# Designing a minibinder for an NHLP leader peptide domain

A single tryptophan, the only one in the target sequence, sits in a helix at the binding site. The target is an NHLP leader peptide domain-containing protein from Actinoplanes, possibly just one domain of it. Nothing here rests on binding measurements: every structure and effect is a computed prediction.

Target: MSAEETDFSEFDRAYQGLLAKVWGDDAALAALLADPKQFAVEAGLPVDPAATVTVDRSQPEELLTRTEILQAFHGTPGTHVLRVPEHAPIDLSELTDEDLELIAAGINVNINLYQAK

Starting binder: HNSHFPLNFDKEKKMSPDEYFYAGLTFLQIMRKYMKRKLEEGKESPEEIMAAVESAARNYFPDELADMLIDINKDLFKELQ

The two are predicted to dock like this:
């Protein structure tokens, strides 16, 4: 395993968990915004103890790439910028309760992944 | 216009790293909604609910990614209870 792949897996796990938590829970989002550094550390992000953490809520026109996310987080000495767009890149309101049951049952349904164009 | 379109969970379809990242994130959001609804209904035990989530992850994703997604969902599920 390369060092980049190992580092990315740890970050990926923590970042996905953070997004999943805050994009579905107003209280969790409020906690993130109130103390981003503590929230990021508790989520398992590799925060430099001496750095600050800021949250960038801007909504990009196209999906952020992993490279863009990592560059924001690691690219500025002394500061981690955590990209957390205001809205998730999918619209869950179009999923019915039947869709949820089928997905959880592991049934291969006609649900397409978001693709940036 | 390009902000969303139907999800495609197909384990056999090769995806780019970014596509796997967003498929995983989408799965996490869908499963959190599923877990909340099942807890509110009260018809299944927590163990039964989480077993369904684990099975779905294994069905849709390669084992390494499925392991990661299951681990995240377990943490989210604890907070929902």
């Amino acid at each position: 395993m390369s060092a980049e792949e190992t580092d990315f897996s740890e970050f990926d796990r923590a970042y996905q968990g953070l997004l999943a938590k805050v994009w579905g829970d107003d209280a969790a989002l409020a906690a993130l915004l109130a103390d981003p550094k503590q929230f990021a550390v508790e989520a398992g992000l590799p925060v430099d103890p001496a750095a600050t953490v800021t949250v960038d809520r801007s909504q990009p026109e196209e999906l952020l790439t992993r490279t863009e996310i990592l560059q924001a987080f690691h690219g500025t000495p002394g500061t981690h910028v955590l990209r957390v767009p205001e809205h998730a890149p999918i619209d869950l309101s179009e999923l019915t309760d039947e869709d949820l049951e089928l997905i959880a049952a592991g049934i291969n349904v006609n649900i397409n992944l978001y693709q940036a164009k | 216009h390009n902000s969303h379109f139907p999800l495609n969970f197909d384990k056999e379809k090769k995806m780019s790293p970014d596509e796997y990242f967003y498929a995983g994130l989408t799965f996490l959001q869908i499963m959190r909604k599923y877990m909340k609804r099942k807890l509110e209904e009260g018809k299944e035990s927590p163990e039964e609910i989480m077993a369904a989530v684990e099975s779905a992850a294994r069905n849709y994703f390669p084992d390494e990614l499925a392991d990661m997604l299951i681990d995240i969902n377990k943490d989210l599920f604890k907070e929902l209870q």

Each candidate is made from, and compared with, the best design so far, called the parent. Changed residues belong to the 81-residue binder, and the residues they touch belong to the target.

## The binder's strand and first helix

What does N2->L + P6->N do, given that loop residue N2 has no stable contact and strand residue P6 makes a backbone hydrogen bond with N112?

Prediction: The pair is neutral, and the parent stays. L2 rests on Y114 while N6 loses the backbone bond, so gain and loss may cancel.

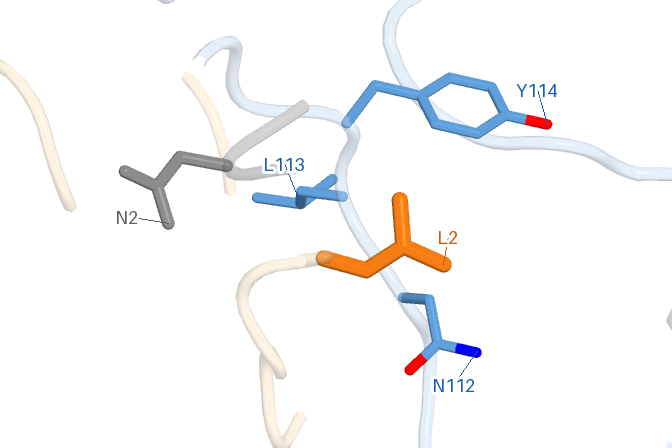
N2->L near target N112, L113 and Y114, with the old side chain gray, the new one orange and target residues blue. Throughout, dashed lines are the polar contacts of just the one model drawn; the text counts only contacts that most of the models share.

Strand residue F5 lies against L113, P17 in helix 1 against R66, and E64 in helix 3 grazes M1. How does F5->L + P17->E + E64->K fare?

Prediction: It scores above the parent and replaces it. L5 keeps the L113 contact, E17 forms a salt bridge with R66, and K64 brushes T6 and D7. Charge pairing may help, but no change is tested alone.

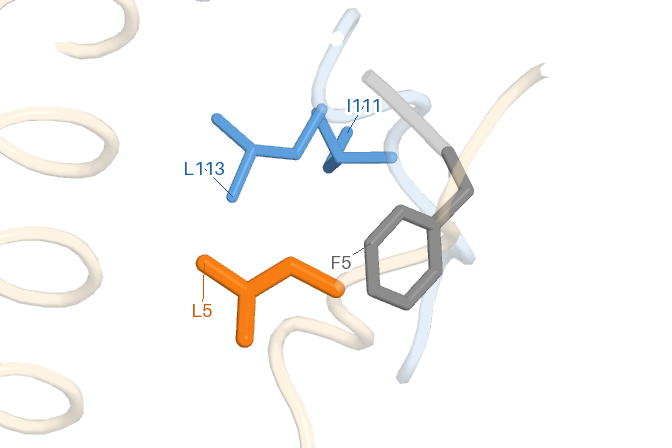
F5->L with target I111 and L113.

What follows from E12->H + E17->I + K64->F, where loop residue E12 has no lasting contact, E17 pairs with R66, and K64 skims T6 and D7?

Prediction: The candidate scores about level with the parent and is not kept. H12 stays free, I17 meets F8 and R66, and F64 meets E5 and F8. Nonpolar packing may compensate for the lost salt bridge.

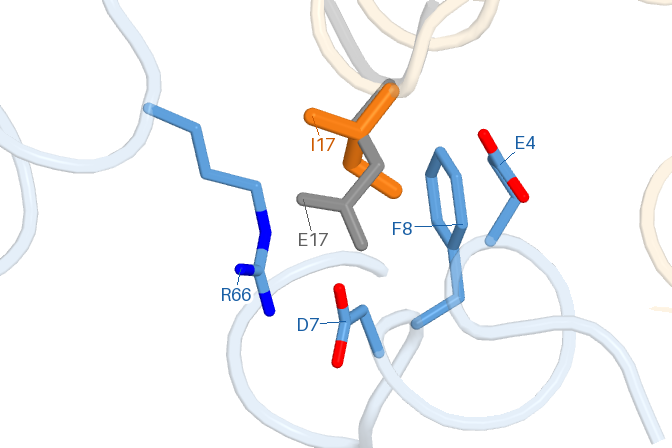
E17->I with target E4, D7, F8 and R66.

N8 has no stable contact, R37 pairs with D97, and Y60 in helix 2 touches I103 and G106 and hydrogen-bonds to the I103 and I107 backbones. What about N8->Y + R37->A + Y60->D?

Prediction: The set is neutral and is left behind. Y8 lies against N108, while A37 and D60 lose their partners. The contacts do not readily explain so little cost.

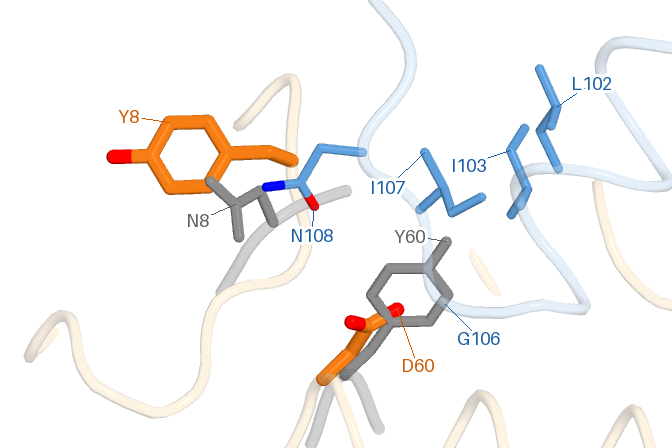
Y60->D and N8->Y with target I103, G106, I107 and N108.

## The binder's helical face

In helix 1, Y22 contacts L63, L64 and P89 and hydrogen-bonds to the L64 backbone. Q29 grazes the W23 region, and K33 touches L100 and bonds to the L92 backbone. What does Y22->F + Q29->N + K33->A do?

Prediction: It is a poorer predicted binder. N29 remains in marginal contact. F22 and A33 still pack, but lack the polar groups for those hydrogen bonds, a plausible cost.

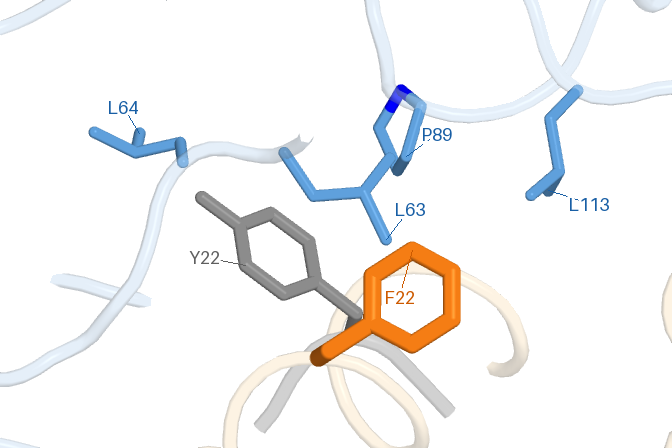
Y22->F with target L63, L64, P89 and L113.

In helix 3, L69 brushes Q16, D71 forms a salt bridge with R13, and I72 leans on R13. How does L69->F + D71->I + I72->P compare?

Prediction: It scores below the parent. F69 reaches F8 and P72 still touches R13, but I71 loses the salt bridge. Proline may also strain the helix.

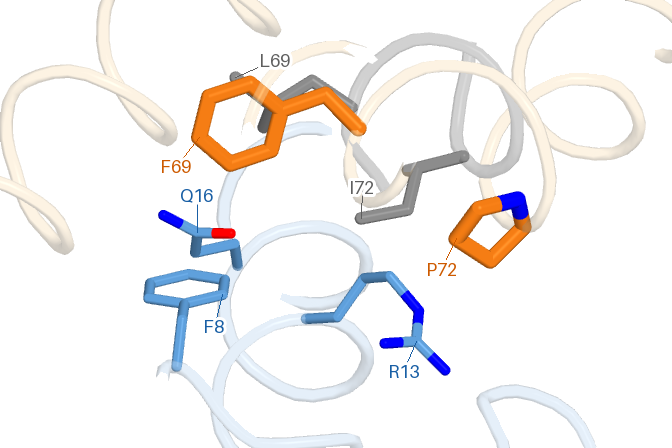
I72->P and L69->F with target F8, R13 and Q16.

What happens with L65->V + E79->R, where helix 3 residues L65 and E79 respectively cover F8 and pair with K21?

Prediction: The changes are deleterious. V65 no longer reaches F8. R79 pairs with D25 but puts positive charge beside K21, and the binder's R32 loses its own bridge to D25. Lost packing and repulsion could both contribute.

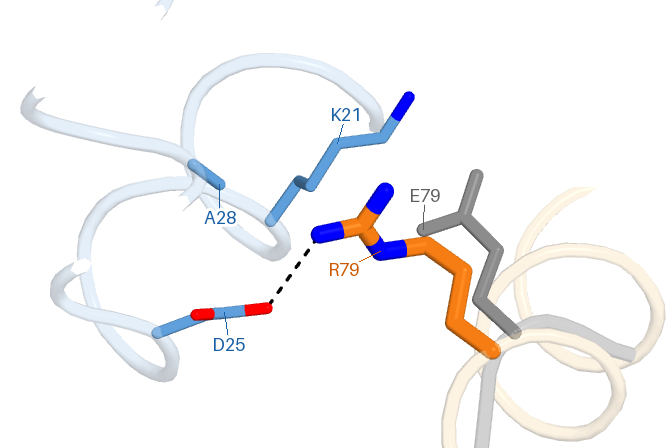
E79->R with target K21, D25 and A28.

## The tryptophan patch and the paired strands

N8 has no settled partner, and Q29 only skims A20, W23, A88, I90 and L92. What is the effect of N8->S + Q29->L?

Prediction: This candidate is expected to bind more tightly and becomes the parent. S8 hydrogen-bonds to N110, L29 nestles against A20, W23 and L92, and the binder's F9 gains backbone pairing with V109. Leucine plausibly suits this greasy patch, though serine may share the credit.

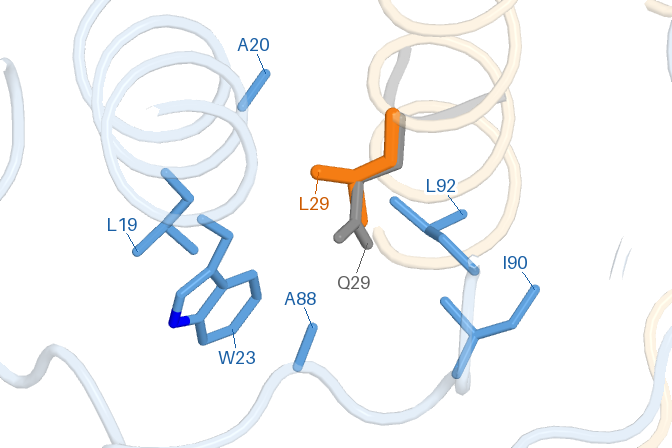
Q29->L with target A20, W23, I90 and L92.

L5 touches L63 and L113 and pairs with the L113 backbone, while L25 in helix 1 rests on L19 and W23. Where does L5->R + L25->H rank?

Prediction: It scores far below the parent. R5 keeps the backbone bond and L63 contact but stops packing against L113. H25 leaves W23 and hydrogen-bonds to Q16. Polar side chains probably fit these hydrophobic surfaces poorly.

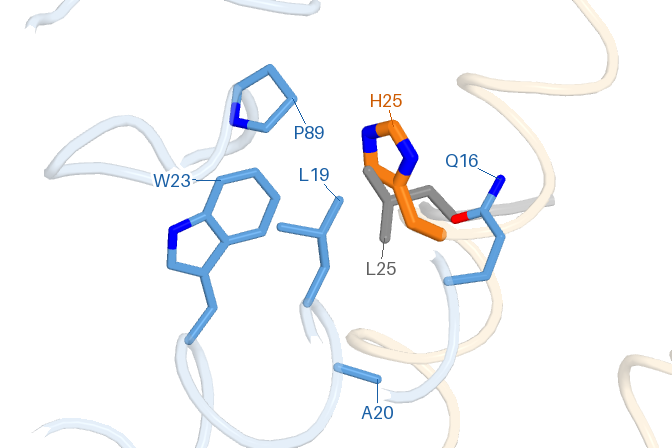
L25->H with target Q16, L19, W23 and P89.

In helix 1, F21 spans Y15, Q16, R66 and I69, Y22 bonds to the L64 backbone, and I30 touches L95 and I103. What does F21->A + Y22->F + I30->F yield?

Prediction: The result is a poorer predicted binder. A21 retains only a backbone bond to Q16, and F22 loses the L64 bond. F30 adds I90, L92 and I111, apparently without making up the difference.

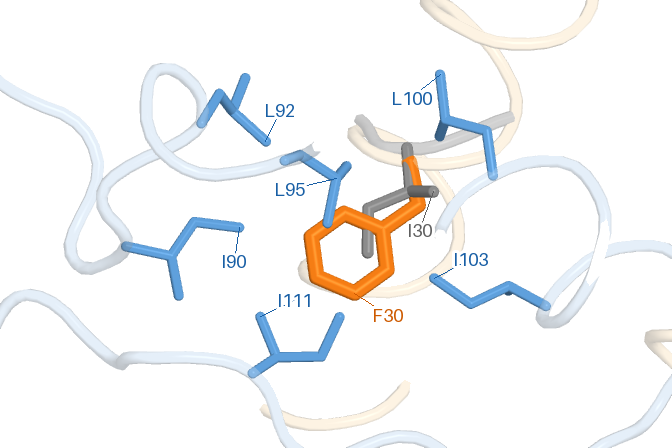
I30->F with target I90, L92, L95, I103 and I111.

Loop residue D10 hydrogen-bonds to N108, and Y22 sits among L63, L64, P89 and L113. How does D10->I + Y22->P fare?

Prediction: It is deleterious. I10 loses contact, P22 retains only L63, and the strand pairing shifts. Proline removes both ring and hydroxyl and may distort helix 1.

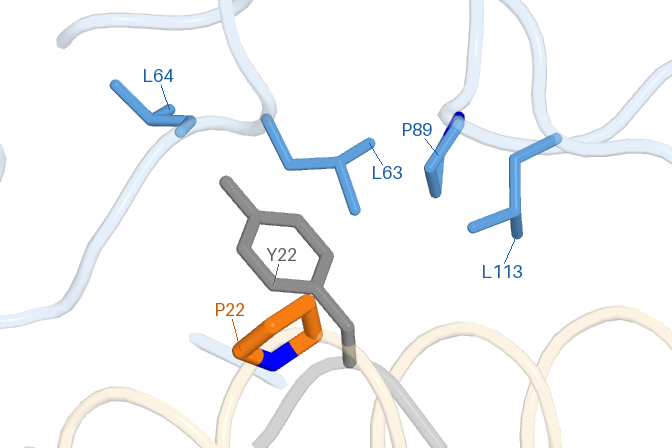
Y22->P with target L63, L64, P89 and L113.

What about L7->V + F21->V + R32->E, where strand residue L7 pairs with I111 and touches L113, F21 lies among Y15, Q16, R66 and I69, and R32 bridges to D25?

Prediction: Weaker binding is expected. V7 loses its pairing, V21 keeps only R66, and E32 cannot pair with acidic D25. Like alanine, valine seems too small at position 21.

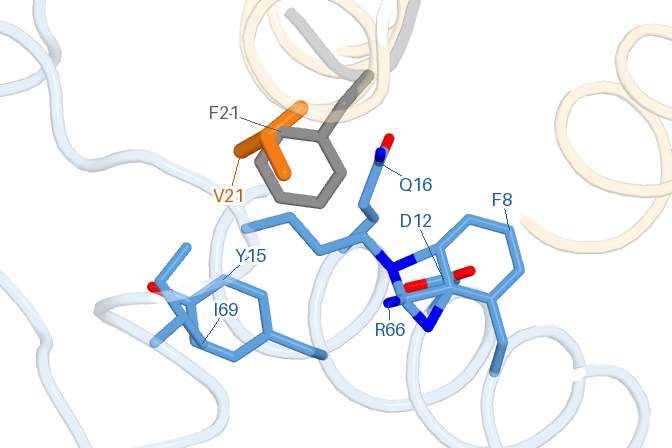
F21->V with target Y15, Q16, R66 and I69.

Terminal H1 is free, strand residue F9 contacts I103, V109 and I111, and L65 covers F8. What does H1->Q + F9->L + L65->E do?

Prediction: The candidate scores below the parent. Q1 grazes K117, L9 loses both packing and backbone pairing, and E65 trades F8 for a bridge to R13. The ring at position 9 may help seat the strand.

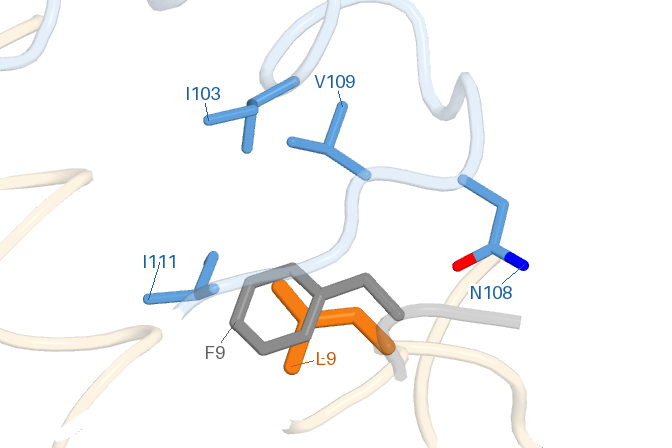
F9->L with target I103, N108, V109 and I111.

## The flanks and center of the interface

I30 touches L95 and I103, Y34 touches L100 and A104, and Y60 bonds to the I103 and I107 backbones. Does I30->L + Y34->F + Y60->H alter the score?

Prediction: It is a poorer predicted binder. L30 shifts from I103 toward L92 and L100, F34 loses L100, and H60 loses the I107 bond. Since the earlier Y60->D set was neutral, repacking at positions 30 and 34 may matter more.

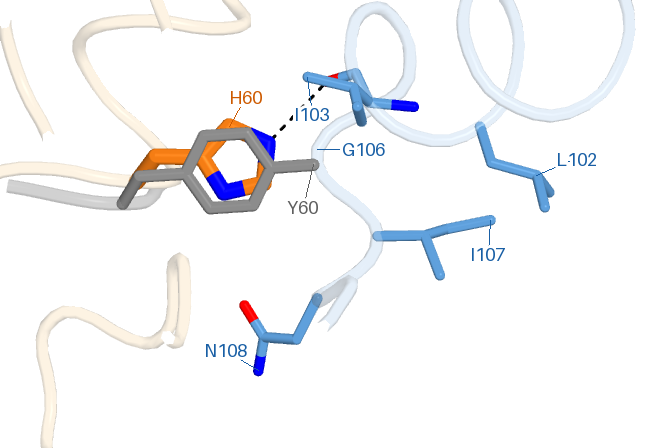
Y60->H with target I103, G106 and I107.

In helix 3, D63 has no regular contact and D71 pairs with R13. What comes of D63->G + D71->E?

Prediction: The pair is deleterious. G63 stays free, and E71 hardly reaches R13 despite keeping its charge. Salt-bridge geometry may matter, and glycine may loosen the helix.

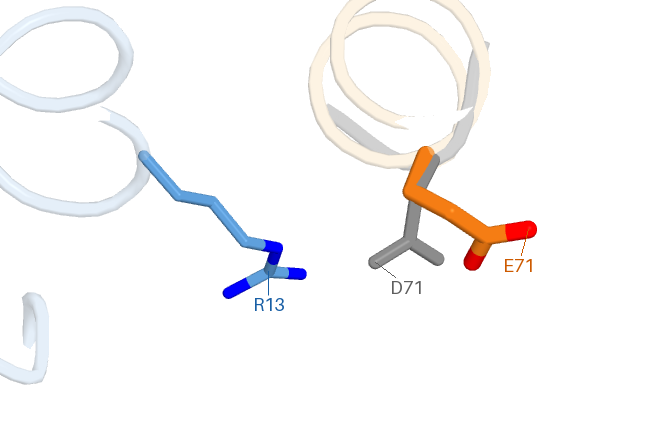
D71->E with target R13.

L25 rests on L19 and W23, K33 contacts L92 and L100, and L69 brushes Q16. How does L25->F + K33->R + L69->M compare?

Prediction: It is expected to bind far more weakly. F25 adds P89, R33 adds a bond to the L95 backbone, and M69 changes little. However, the binder's L29 loses L92 and its F9 loses V109, so a ring at position 25 may crowd the interface.

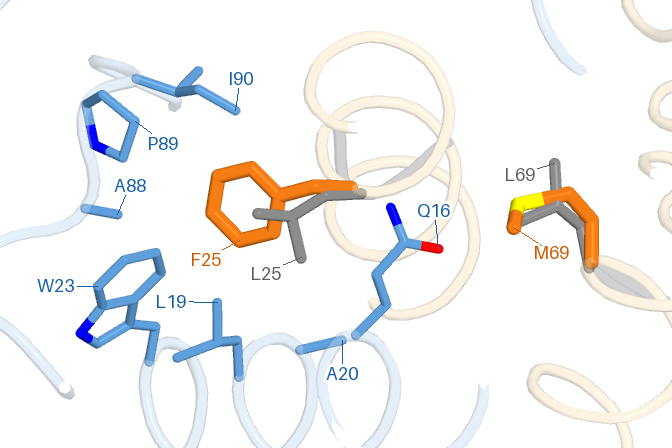
L25->F and L69->M with target Q16, L19, W23 and P89.

L5 contacts L63 and L113, and L29 contacts A20, W23 and L92. What happens with L5->F + L29->Q, which restores their starting residues?

Prediction: The candidate scores below the parent. F5 stops packing against L113, and Q29 keeps only L92. This suggests that at least one of the leucines helps, without showing which.

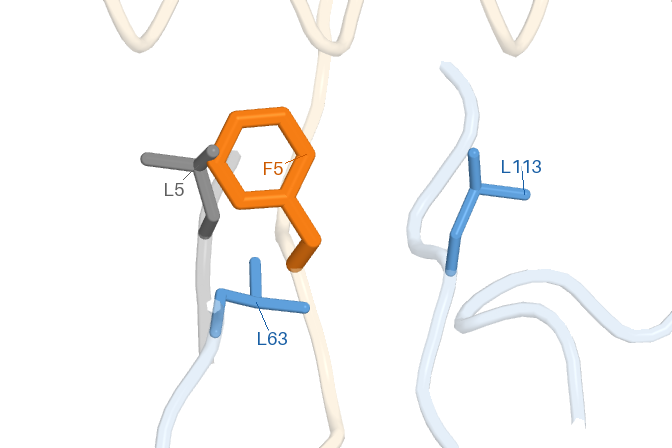
L5->F with target L63 and L113.

## The whole interface

The best design carries F5->L + P17->E + E64->K + N8->S + Q29->L. It scores far above the start, and its interface is predicted with confidence.

Final binder: HNSHLPLSFDKEKKMSEDEYFYAGLTFLLIMRKYMKRKLEEGKESPEEIMAAVESAARNYFPDKLADMLIDINKDLFKELQ

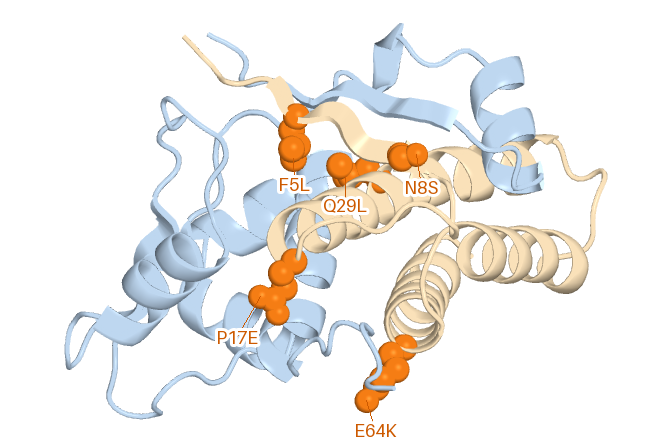
The final complex, with the target pale blue, the binder pale orange and side chains that differ from the start as orange spheres.

The predictions favor a binder strand paired with target V109, I111 and L113, carrying leucines at positions 5 and 7, serine at 8 and phenylalanine at 9. On helix 1, they favor leucines at 25 and 29 against target W23, phenylalanine at 21, tyrosine at 22 to reach the target's L64 backbone, and isoleucine at 30. On helix 3, leucine at 65 covers target F8.

At the rim, the favored pairings are binder D71 with target R13, binder E79 with target K21, and binder R32 with target D25. Binder positions 17, 37 and 64 appear more tolerant.

Because changes come in groups, individual blame is an inference. Still, the predictions argue against prolines within helices, small side chains at 21, losing the hydroxyl at 22, and like charges at the rim. The largest predicted losses accompany histidine or phenylalanine at position 25, beside the target's tryptophan.